# Nanobody design against a bacterial 2Fe-2S ferredoxin

The target is a bacterial 2Fe-2S ferredoxin, from a family of small iron-sulfur proteins known for carrying electrons. The binder is a 126-residue nanobody (VHH). Nothing here has been assayed: every structure and every effect on binding is a model's prediction.

Target sequence: MSDAPEMAPYARHVFLCTGAYCDPLGKAKRLYHLLGQCLGELGEYDNPERVKRGLTPCLGVCYNGPLLVVYPEGIWYHSVDEALLWRIVEEHLRGGQPVEEYVFHRLCSREVCKEE

Starting nanobody: QVQLQESGGGLVQAGGSLRLSCAASERLSSIFLVGWFRQGPGKEREFAAAIFMHSGSTYYADSVKGRFTISRDNDKNTVYLQMNSLKPDDTAVYYCAAIDLLRGGRRNDPEDYDYWGQGTQVTVSS

Predicted complex (target, then binder):
């Protein structure tokens, strides 16, 4: 009946920007692979708490990269290097608490943001 | 599965120092997070300090910040809590606790920790 792909539930999606201005030194690809190694220890495809990763073209914010976005919270990090990536994995993705000094934006719901 | 053993507690005068040790039965590389908690007389168990095993990032409760330092020695499978400028209010049973590498959890919530030591008494006399 369906040609649609199947996807098990998962908790978070992490995106790294590879845009030329976000990542002029080309570091995002290495960070993406490192992130995959860290996340591979979090579980199997059937684990609803798993974290998925992706690379993305320019996200519309093109300075102080590499940029990393955590969905669904909508937490945006700047200046991501290997050291910060490990802190994000441990403290935020697995520990539930963002690395606040590198957060520069938080996506909000319509209800939360309606007073802006 | 992971067994934790605290040591280094004892009686010390106010203003003194102690170093607590938490020896793990497995490599620290198999542990996600180690925390120190303490429970004073008639009080709830409270967060004191934590260290993330890979990044080495450390966090402290406000009541101990600047006086306590958490560290680790991977070769000895041991996490330390250096306690300086001790006050009578620091009197408590100190527990080390760990979260397994394959789990996750909040650093300051004792309910998220999987493994606990038996505790070591620290008594600070005035």
């Amino acid at each position: 009946m369906s040609d649609a792909p199947e996807m098990a539930p998962y908790a978070r999606h992490v995106f790294l920007c590879t845009g030329a201005y976000c990542d002029p030194l080309g570091k995002a690809k290495r960070l993406y692979h490192l992130l995959g190694q860290c996340l591979g220890e979090l579980g199997e495809y059937d684990n609803p708490e798993r974290v998925k990763r992706g690379l993305t073209p320019c996200l519309g914010v093109c300075y102080n990269g590499p940029l990393l976005v955590v969905y669904p919270e909508g937490i945006w990090y700047h200046s991501v290097d290997e050291a910060l990536l490990w802190r994000i994995v441990e403290e935020h993705l697995r520990g539930g608490q963002p690395v606040e000094e590198y957060v520069f934006h938080r996506l909000c719901s319509r209800e939360v943001c309606k007073e802006e | 599965q992971v067994q934790l053993q605290e040591s280094g507690g004892g009686l010390v005068q106010a203003g003194g120092s102690l170093r607590l040790s938490c020896a793990a039965s497995e490599r620290l590389s198999s542990i996600f997070l180690v925390g120190w908690f303490r429970q004073g007389p008639g009080k709830e168990r409270e967060f004191a300090a934590a260290i993330f095993m890979h990044s080495g990032s450390t966090y402290y409760a406000d009541s101990v910040k600047g006086r306590f330092t958490i560290s680790r020695d991977n070769d000895k499978n041991t996490v330390y809590l250096q306690m300086n400028s001790l006050k009578p209010d620091d009197t408590a049973v100190y527990y080390c606790a760990a979260i397994d590498l394959l789990r996750g959890g909040r650093r300051n919530d004792p309910e998220d920790y999987d493994y606990w030591g038996q505790g070591t008494q620290v008594t600070v006399s005035s």

Numbering runs sequentially along each chain and follows no antibody scheme. The target site comprises helical residues W86, R87, E90, E91, R94 and G95, loop residues G96 and Q97, and E41 and L42 on another helix. Each round changes the working design, the best nanobody up to that point, and is judged against it.

Round 1. The changes are I31T in CDR1 and L102R in CDR3. I31 has no stable target contact, and L102 only grazes target E41, L42 and R94. With both engineered in, the target is predicted to find the nanobody a tighter partner, and both are kept. T31 and R102 rest against target L42, and R102 forms a backbone hydrogen bond with target R94. Binder L101 settles against target E90 and R94 as binder F32 leaves them. Better coverage of the hydrophobic L42 may explain the gain.

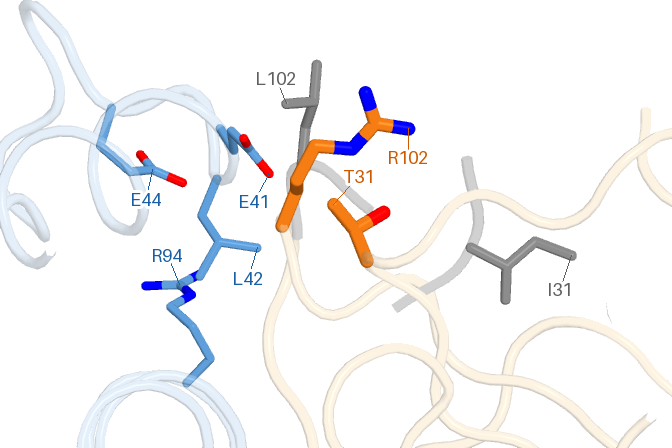
L102R and I31T near target E41, L42 and R94, with old side chains gray, new ones orange and target residues blue. In every panel, a dashed line is a polar contact in that particular model; the discussion ignores those that don't recur across predictions.

Round 2. S55E replaces a CDR2 serine that hydrogen-bonds to target E90, and G104A replaces a CDR3 glycine that brushes target R94. If these are applied, predicted binding goes down sharply, so neither is kept. The model cannot place the variant reliably. A glutamate beside target E90 could be repelled, though the alanine's share is unknown.

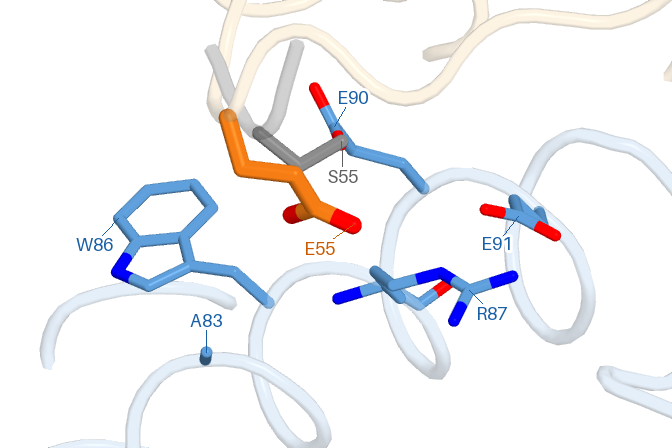
S55E laid onto the earlier design's pose, near target W86, R87, E90 and E91.

Round 3. F52Y and H54R both lie in CDR2, where F52 rests on target E90 and E91 and H54 on target W86. With these changes, binding is expected to improve, and both join the working design. Y52 keeps the same ring contacts. R54 lies against target W86 and E90 and forms salt bridges with target E41 and E90. A long, positive side chain plausibly suits this acidic patch, but its effect is not separated from the tyrosine's.

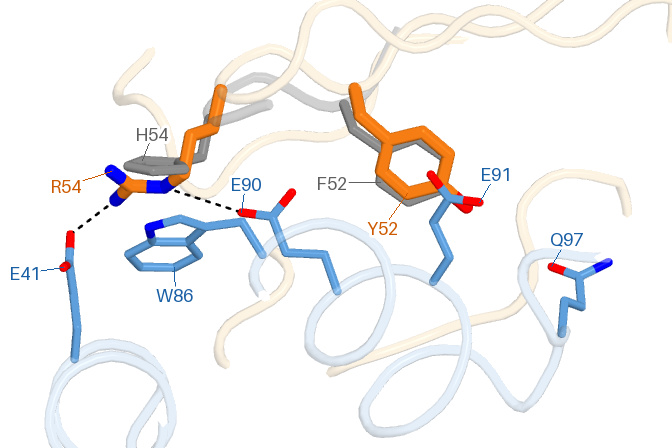
H54R and F52Y with target E41, W86, E90 and E91.

Round 4. Y52F and R54F alter the ring on target E90 and E91 and the arginine bridging target E41 and E90. L101G removes a CDR3 leucine that rests on target E90 and bonds through its backbone to target R94. Predicted affinity is severely compromised, and the changes are dropped. No dependable binding mode emerges. Earlier designs accommodated F52, so suspicion falls on the lost charge at 54 or the lost side chain at 101.

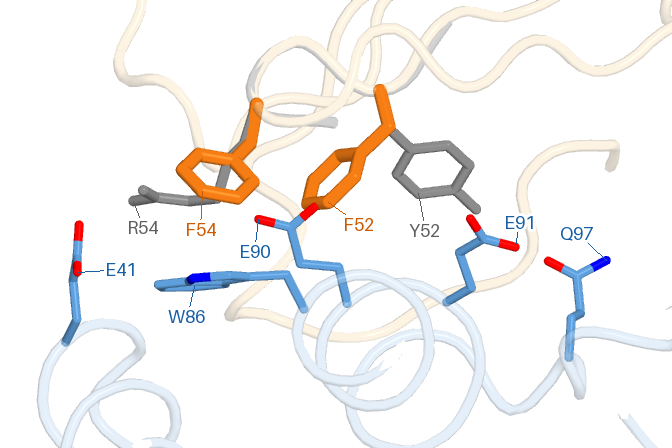
R54F and Y52F laid onto the earlier design's pose, near target E41, W86, E90 and E91.

Round 5. R106V and N108W change two CDR3 neighbors of target Q97: R106 leans on it and N108 hydrogen-bonds to it. Computationally, the variant binds less favorably than the working design and is set aside. Both new residues merely skim Q97, and binder R107 loses its backbone bond to it. This polar loop seems to prefer polar partners.

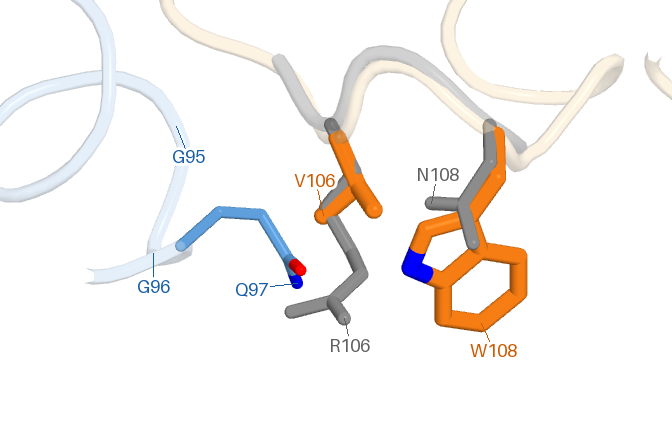
R106V and N108W beside target G95, G96 and Q97.

Round 6. G104Y and G105S replace CDR3 glycines, the first lightly touching target R94 and the second bonded to it backbone to backbone. The variant is expected to bind on par with the working design, which stays as it is. Y104 covers target R94 and G95 and hydrogen-bonds to the G95 backbone, while S105 preserves the bond to R94. Binder R54 and R106 lose packing against target E90 and Q97 respectively, perhaps cancelling the gain. Room for tyrosine at 104 also points toward S55E as the trouble in round 2.

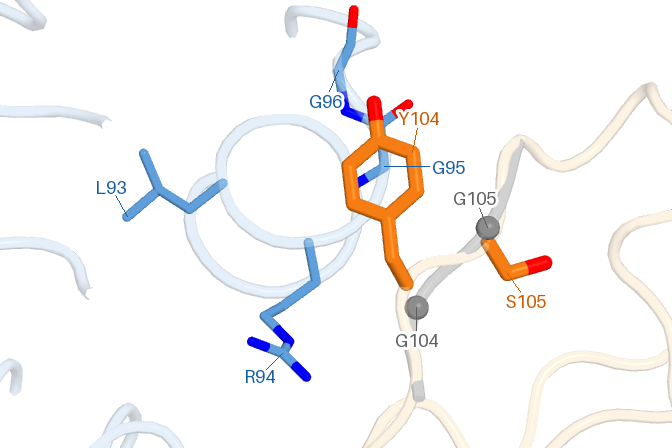
G104Y and G105S beside target R94, G95 and G96.

Round 7. The changes are R102K and R107G. R102 contacts target L42 and R94, while R107 forms a salt bridge with target E91 and both packs against and backbone-bonds to target Q97. The target is predicted to find this variant a much looser partner, and it is discarded. K102 shifts to target E41, and G107 has no lasting contact. The hydrogen bonds from binder Y59 to target R87 and binder G105 to target R94 also vanish, suggesting that the loosening spreads beyond the changed positions.

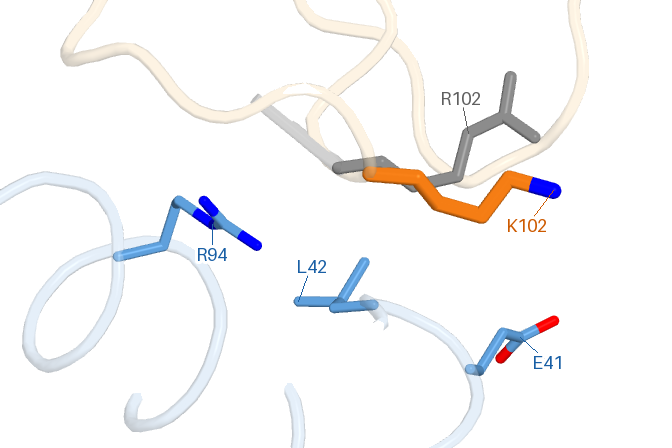
R102K with target E41, L42 and R94.

Round 8. S55Y enlarges a serine that now just reaches target R87, and L101K puts a charge in place of the leucine on target E90. If these are applied, modelled binding falls steeply, so the working design stands. The complex has no trustworthy arrangement. Tyrosine may crowd the helix, or lysine may fit poorly at 101 despite the nearby acid.

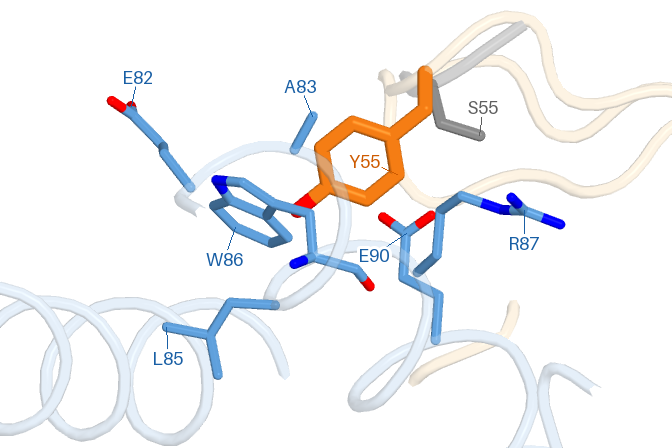
S55Y laid onto the earlier design's pose, near target W86, R87 and E90.

Round 9. The changes are S30I, S55T and D112S. S30 in CDR1 grazes target E41 and E90, S55 grazes target R87, and D112 in CDR3 makes no consistent contact. Binding is predicted to improve, and all three are carried forward. T55 nestles against target W86 and R87, while I30 only brushes target E90 and S112 stays clear. Threonine's extra methyl group offers the most visible explanation, although removing a negative charge from the binder could also help at this acidic site.

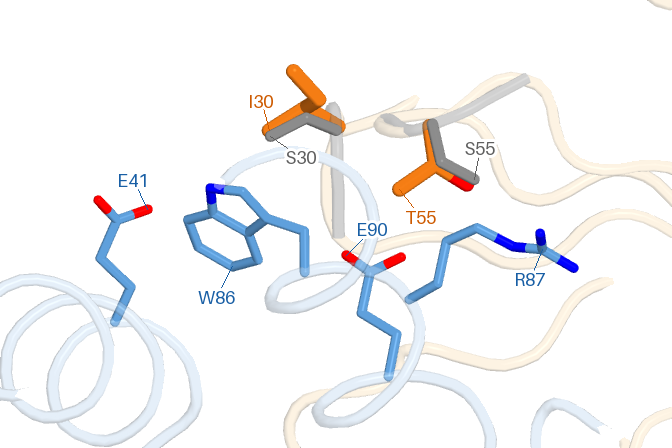
S55T and S30I with target E41, W86, R87 and E90.

Round 10. L101Y replaces the leucine on target E90, and R107L replaces the arginine spanning target E91 and Q97. Computed affinity is badly compromised, and neither is retained. The model finds no convincing placement. Leucine cannot make the salt bridge, and tyrosine may be the wrong shape for 101.

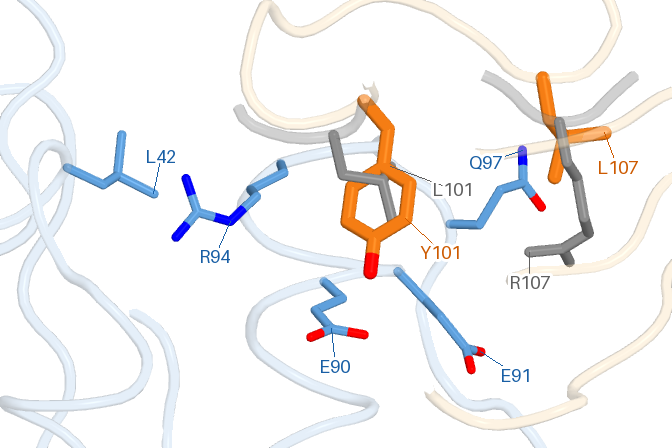
L101Y and R107L with target E90, E91, R94 and Q97.

Round 11. R54L, L101R and R102V change the residues that meet, respectively, target E41, W86 and E90, target E90 and R94, and target L42 and R94. In the model, the variant binds far less favorably and is dropped. Its position on the target is unresolved. An arginine at 101 apparently cannot make up for those removed at 54 and 102.

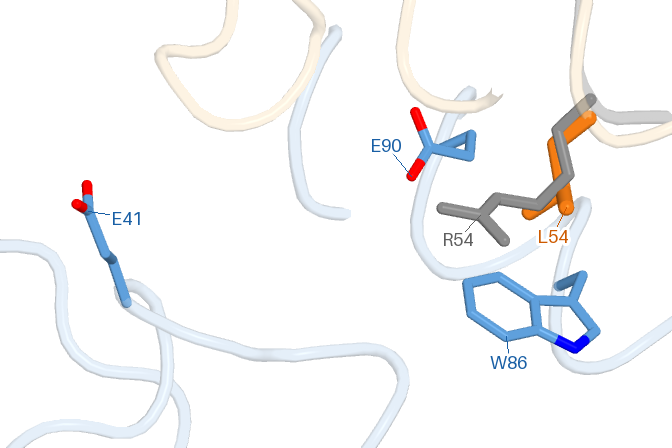
R54L near target E41, W86 and E90.

Round 12. Y52A removes the ring on target E90 and E91, T55P replaces the threonine on target W86 and R87, and L101I reshapes the leucine on target E90. The variant is expected to bind much more weakly, so it is not kept. No reliable complex is predicted. Lost ring packing or a proline-distorted CDR2 could be responsible, leaving the milder L101I hard to judge.

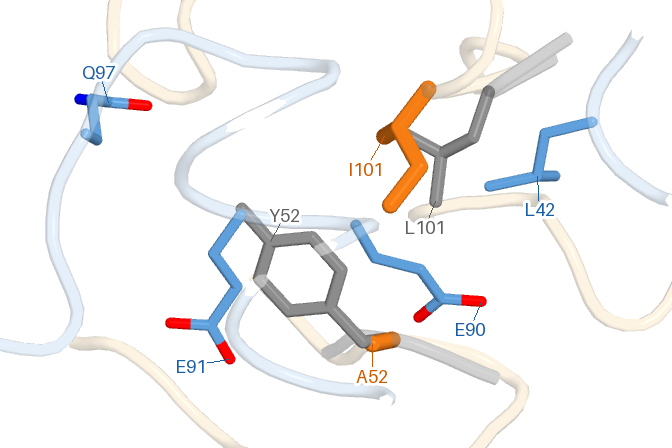
L101I and Y52A laid onto the earlier design's pose, near target L42, E90 and E91.

Round 13. Y52N, R54W and R107N replace the ring over target E90 and E91 and the arginines paired with target E41, E90 and E91. The target is expected to find this a far looser partner, and the working design remains. The variant cannot be docked with confidence, plausibly because neutral residues leave those glutamates without their counter-charges.

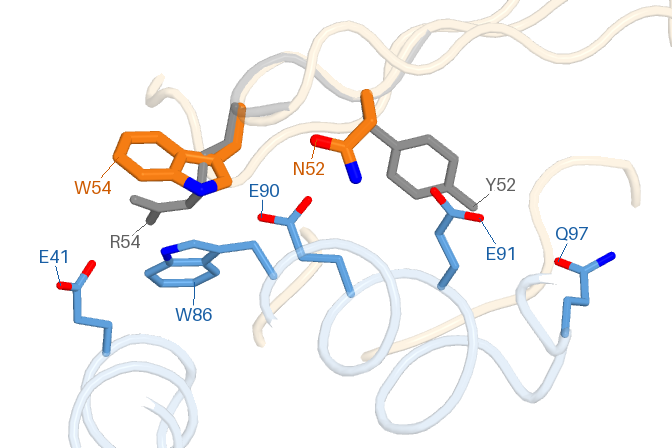
R54W and Y52N laid onto the earlier design's pose, near target E41, W86, E90 and E91.

Round 14. Y52R replaces the tyrosine on target E90 and E91, and N108A removes the side chain that hydrogen-bonds to target Q97. If these are applied, predicted binding drops heavily, and both are rejected. The binding mode becomes uncertain. Although arginine complements glutamate in charge, position 52 may need a flat ring more; the lost Q97 bond could also contribute.

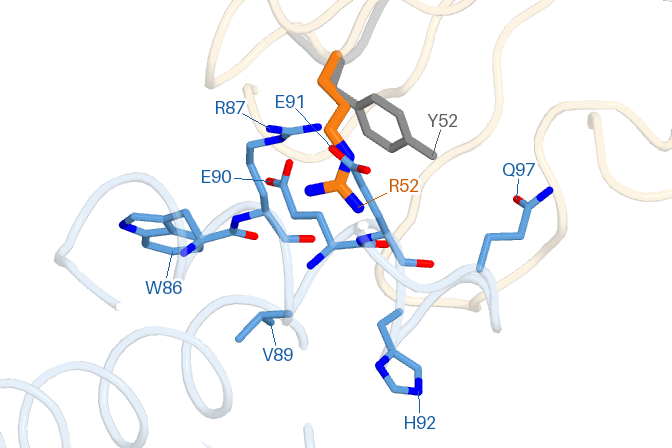
Y52R laid onto the earlier design's pose, near target R87, E90 and E91.

Round 15. T55W enlarges the residue against target W86 and R87, while N108A again removes the asparagine bonded to target Q97. Modelled binding is greatly impaired, so neither is adopted. The model settles on no credible orientation. Tryptophan, like tyrosine, may be too large at 55, though N108A is shared with round 14 and could explain both results.

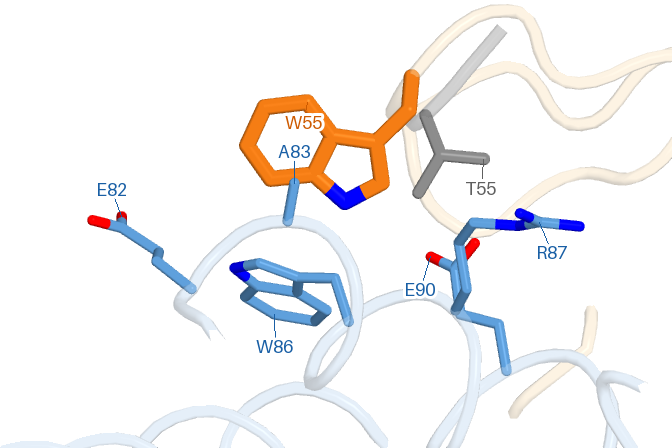
T55W laid onto the earlier design's pose, near target W86, R87 and E90.

Round 16. Y52K and R54M change the ring on target E90 and E91 and the arginine reaching target E41, W86 and E90. Predicted affinity is strongly compromised, and the pair is discarded. No well-defined complex results. Moving the positive charge from 54 to 52 preserves net charge, so placement and shape seem to matter.

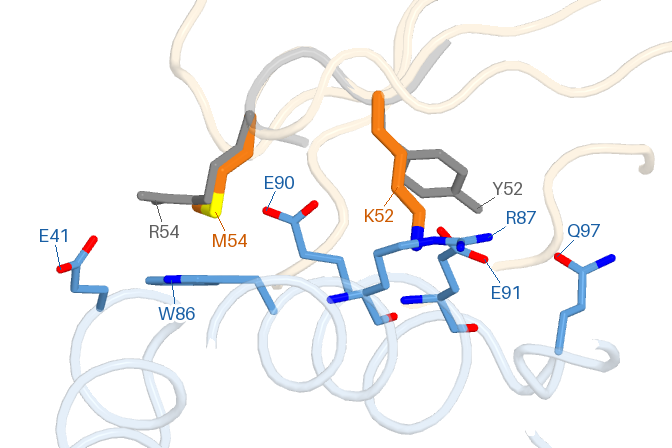
R54M and Y52K laid onto the earlier design's pose, near target E41, W86, E90 and E91.

Round 17. Y52I replaces the tyrosine on target E90 and E91, and G104R replaces the glycine skimming target R94. Computationally, the variant binds far worse than the working design and is not retained. Its placement is unreliable. A branched side chain may not substitute for the ring, and R104 may be repelled by target R94.

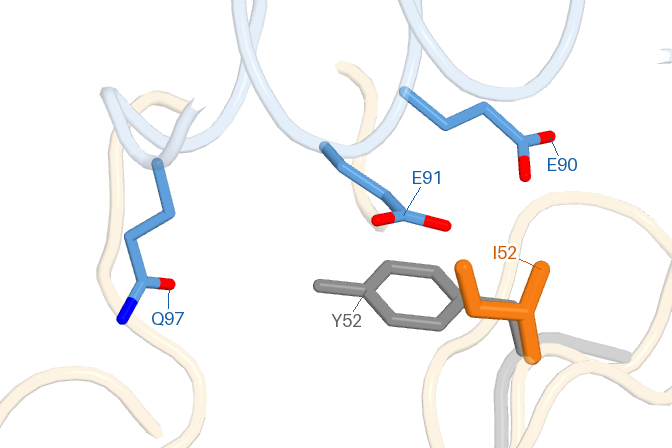
Y52I laid onto the earlier design's pose, near target E90, E91 and Q97.

Round 18. G105A changes the glycine bonded to the backbone of target R94, and R107S shortens the arginine engaging target E91 and Q97. The variant is predicted to show weaker binding, so the working design is unchanged. A105 keeps its backbone bond, and S107 hydrogen-bonds to Q97, but the E91 salt bridge is gone. So are the bonds from binder Y59 to target R87 and binder N108 to target Q97. Polar contact with Q97 appears insufficient to replace arginine's charge and reach.

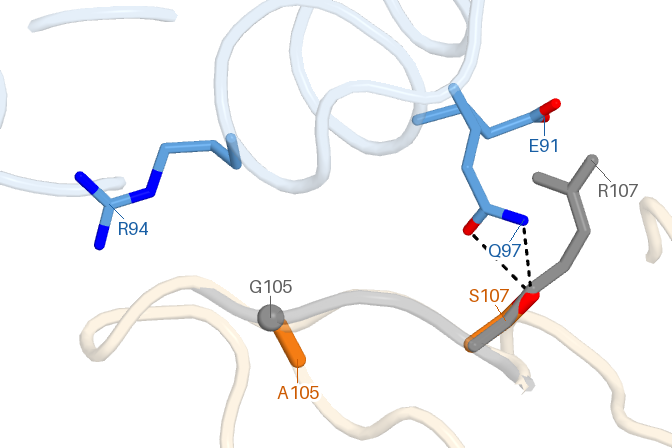
R107S and G105A with target E91, R94 and Q97.

The best design overall comes from round 9 and carries S30I, I31T, F52Y, H54R, S55T, L102R and D112S. It is predicted to bind far better than the starting nanobody, with a confidently modelled interface.

Final nanobody: QVQLQESGGGLVQAGGSLRLSCAASERLSITFLVGWFRQGPGKEREFAAAIYMRTGSTYYADSVKGRFTISRDNDKNTVYLQMNSLKPDDTAVYYCAAIDLRRGGRRNDPESYDYWGQGTQVTVSS

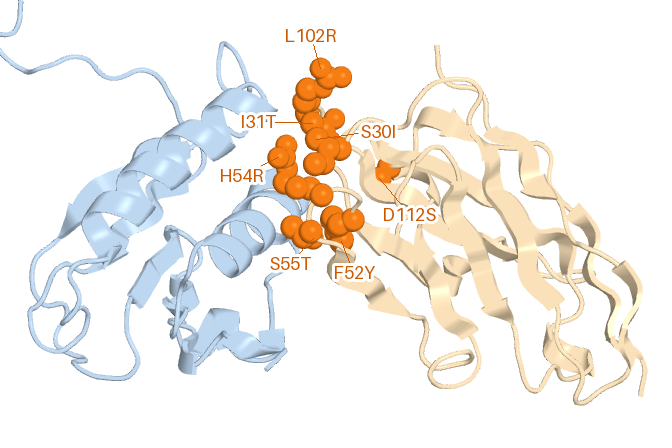
The final complex, with the target pale blue, the binder pale orange and side chains that differ from the start shown as orange spheres.

Since every round combines changes, preferences at single positions are inferences. On the target's helices, the predictions favor arginine at binder 54 to bridge E41 and E90, an aromatic ring at 52 over E90 and E91, and a compact residue such as threonine at 55 against W86 and R87. Binder S57 and Y59 supply hydrogen bonds to target R87 and E91, though neither was varied, and binder T31 and R102 cover target L42.

In CDR3, the predictions favor leucine at 101 and a loop shape that lets binder 101, 102, 103 and 105 make backbone bonds with target R94. They also favor arginine at 107 for target E91, with binder R106 and N108 around target Q97. Tyrosine at 104 together with serine at 105 is tolerated without predicted benefit. The predictions argue against removing the ring at 52, neutralizing 54 or 107, replacing L101, putting a bulky, acidic or proline residue at 55, and presenting hydrophobic side chains to target Q97.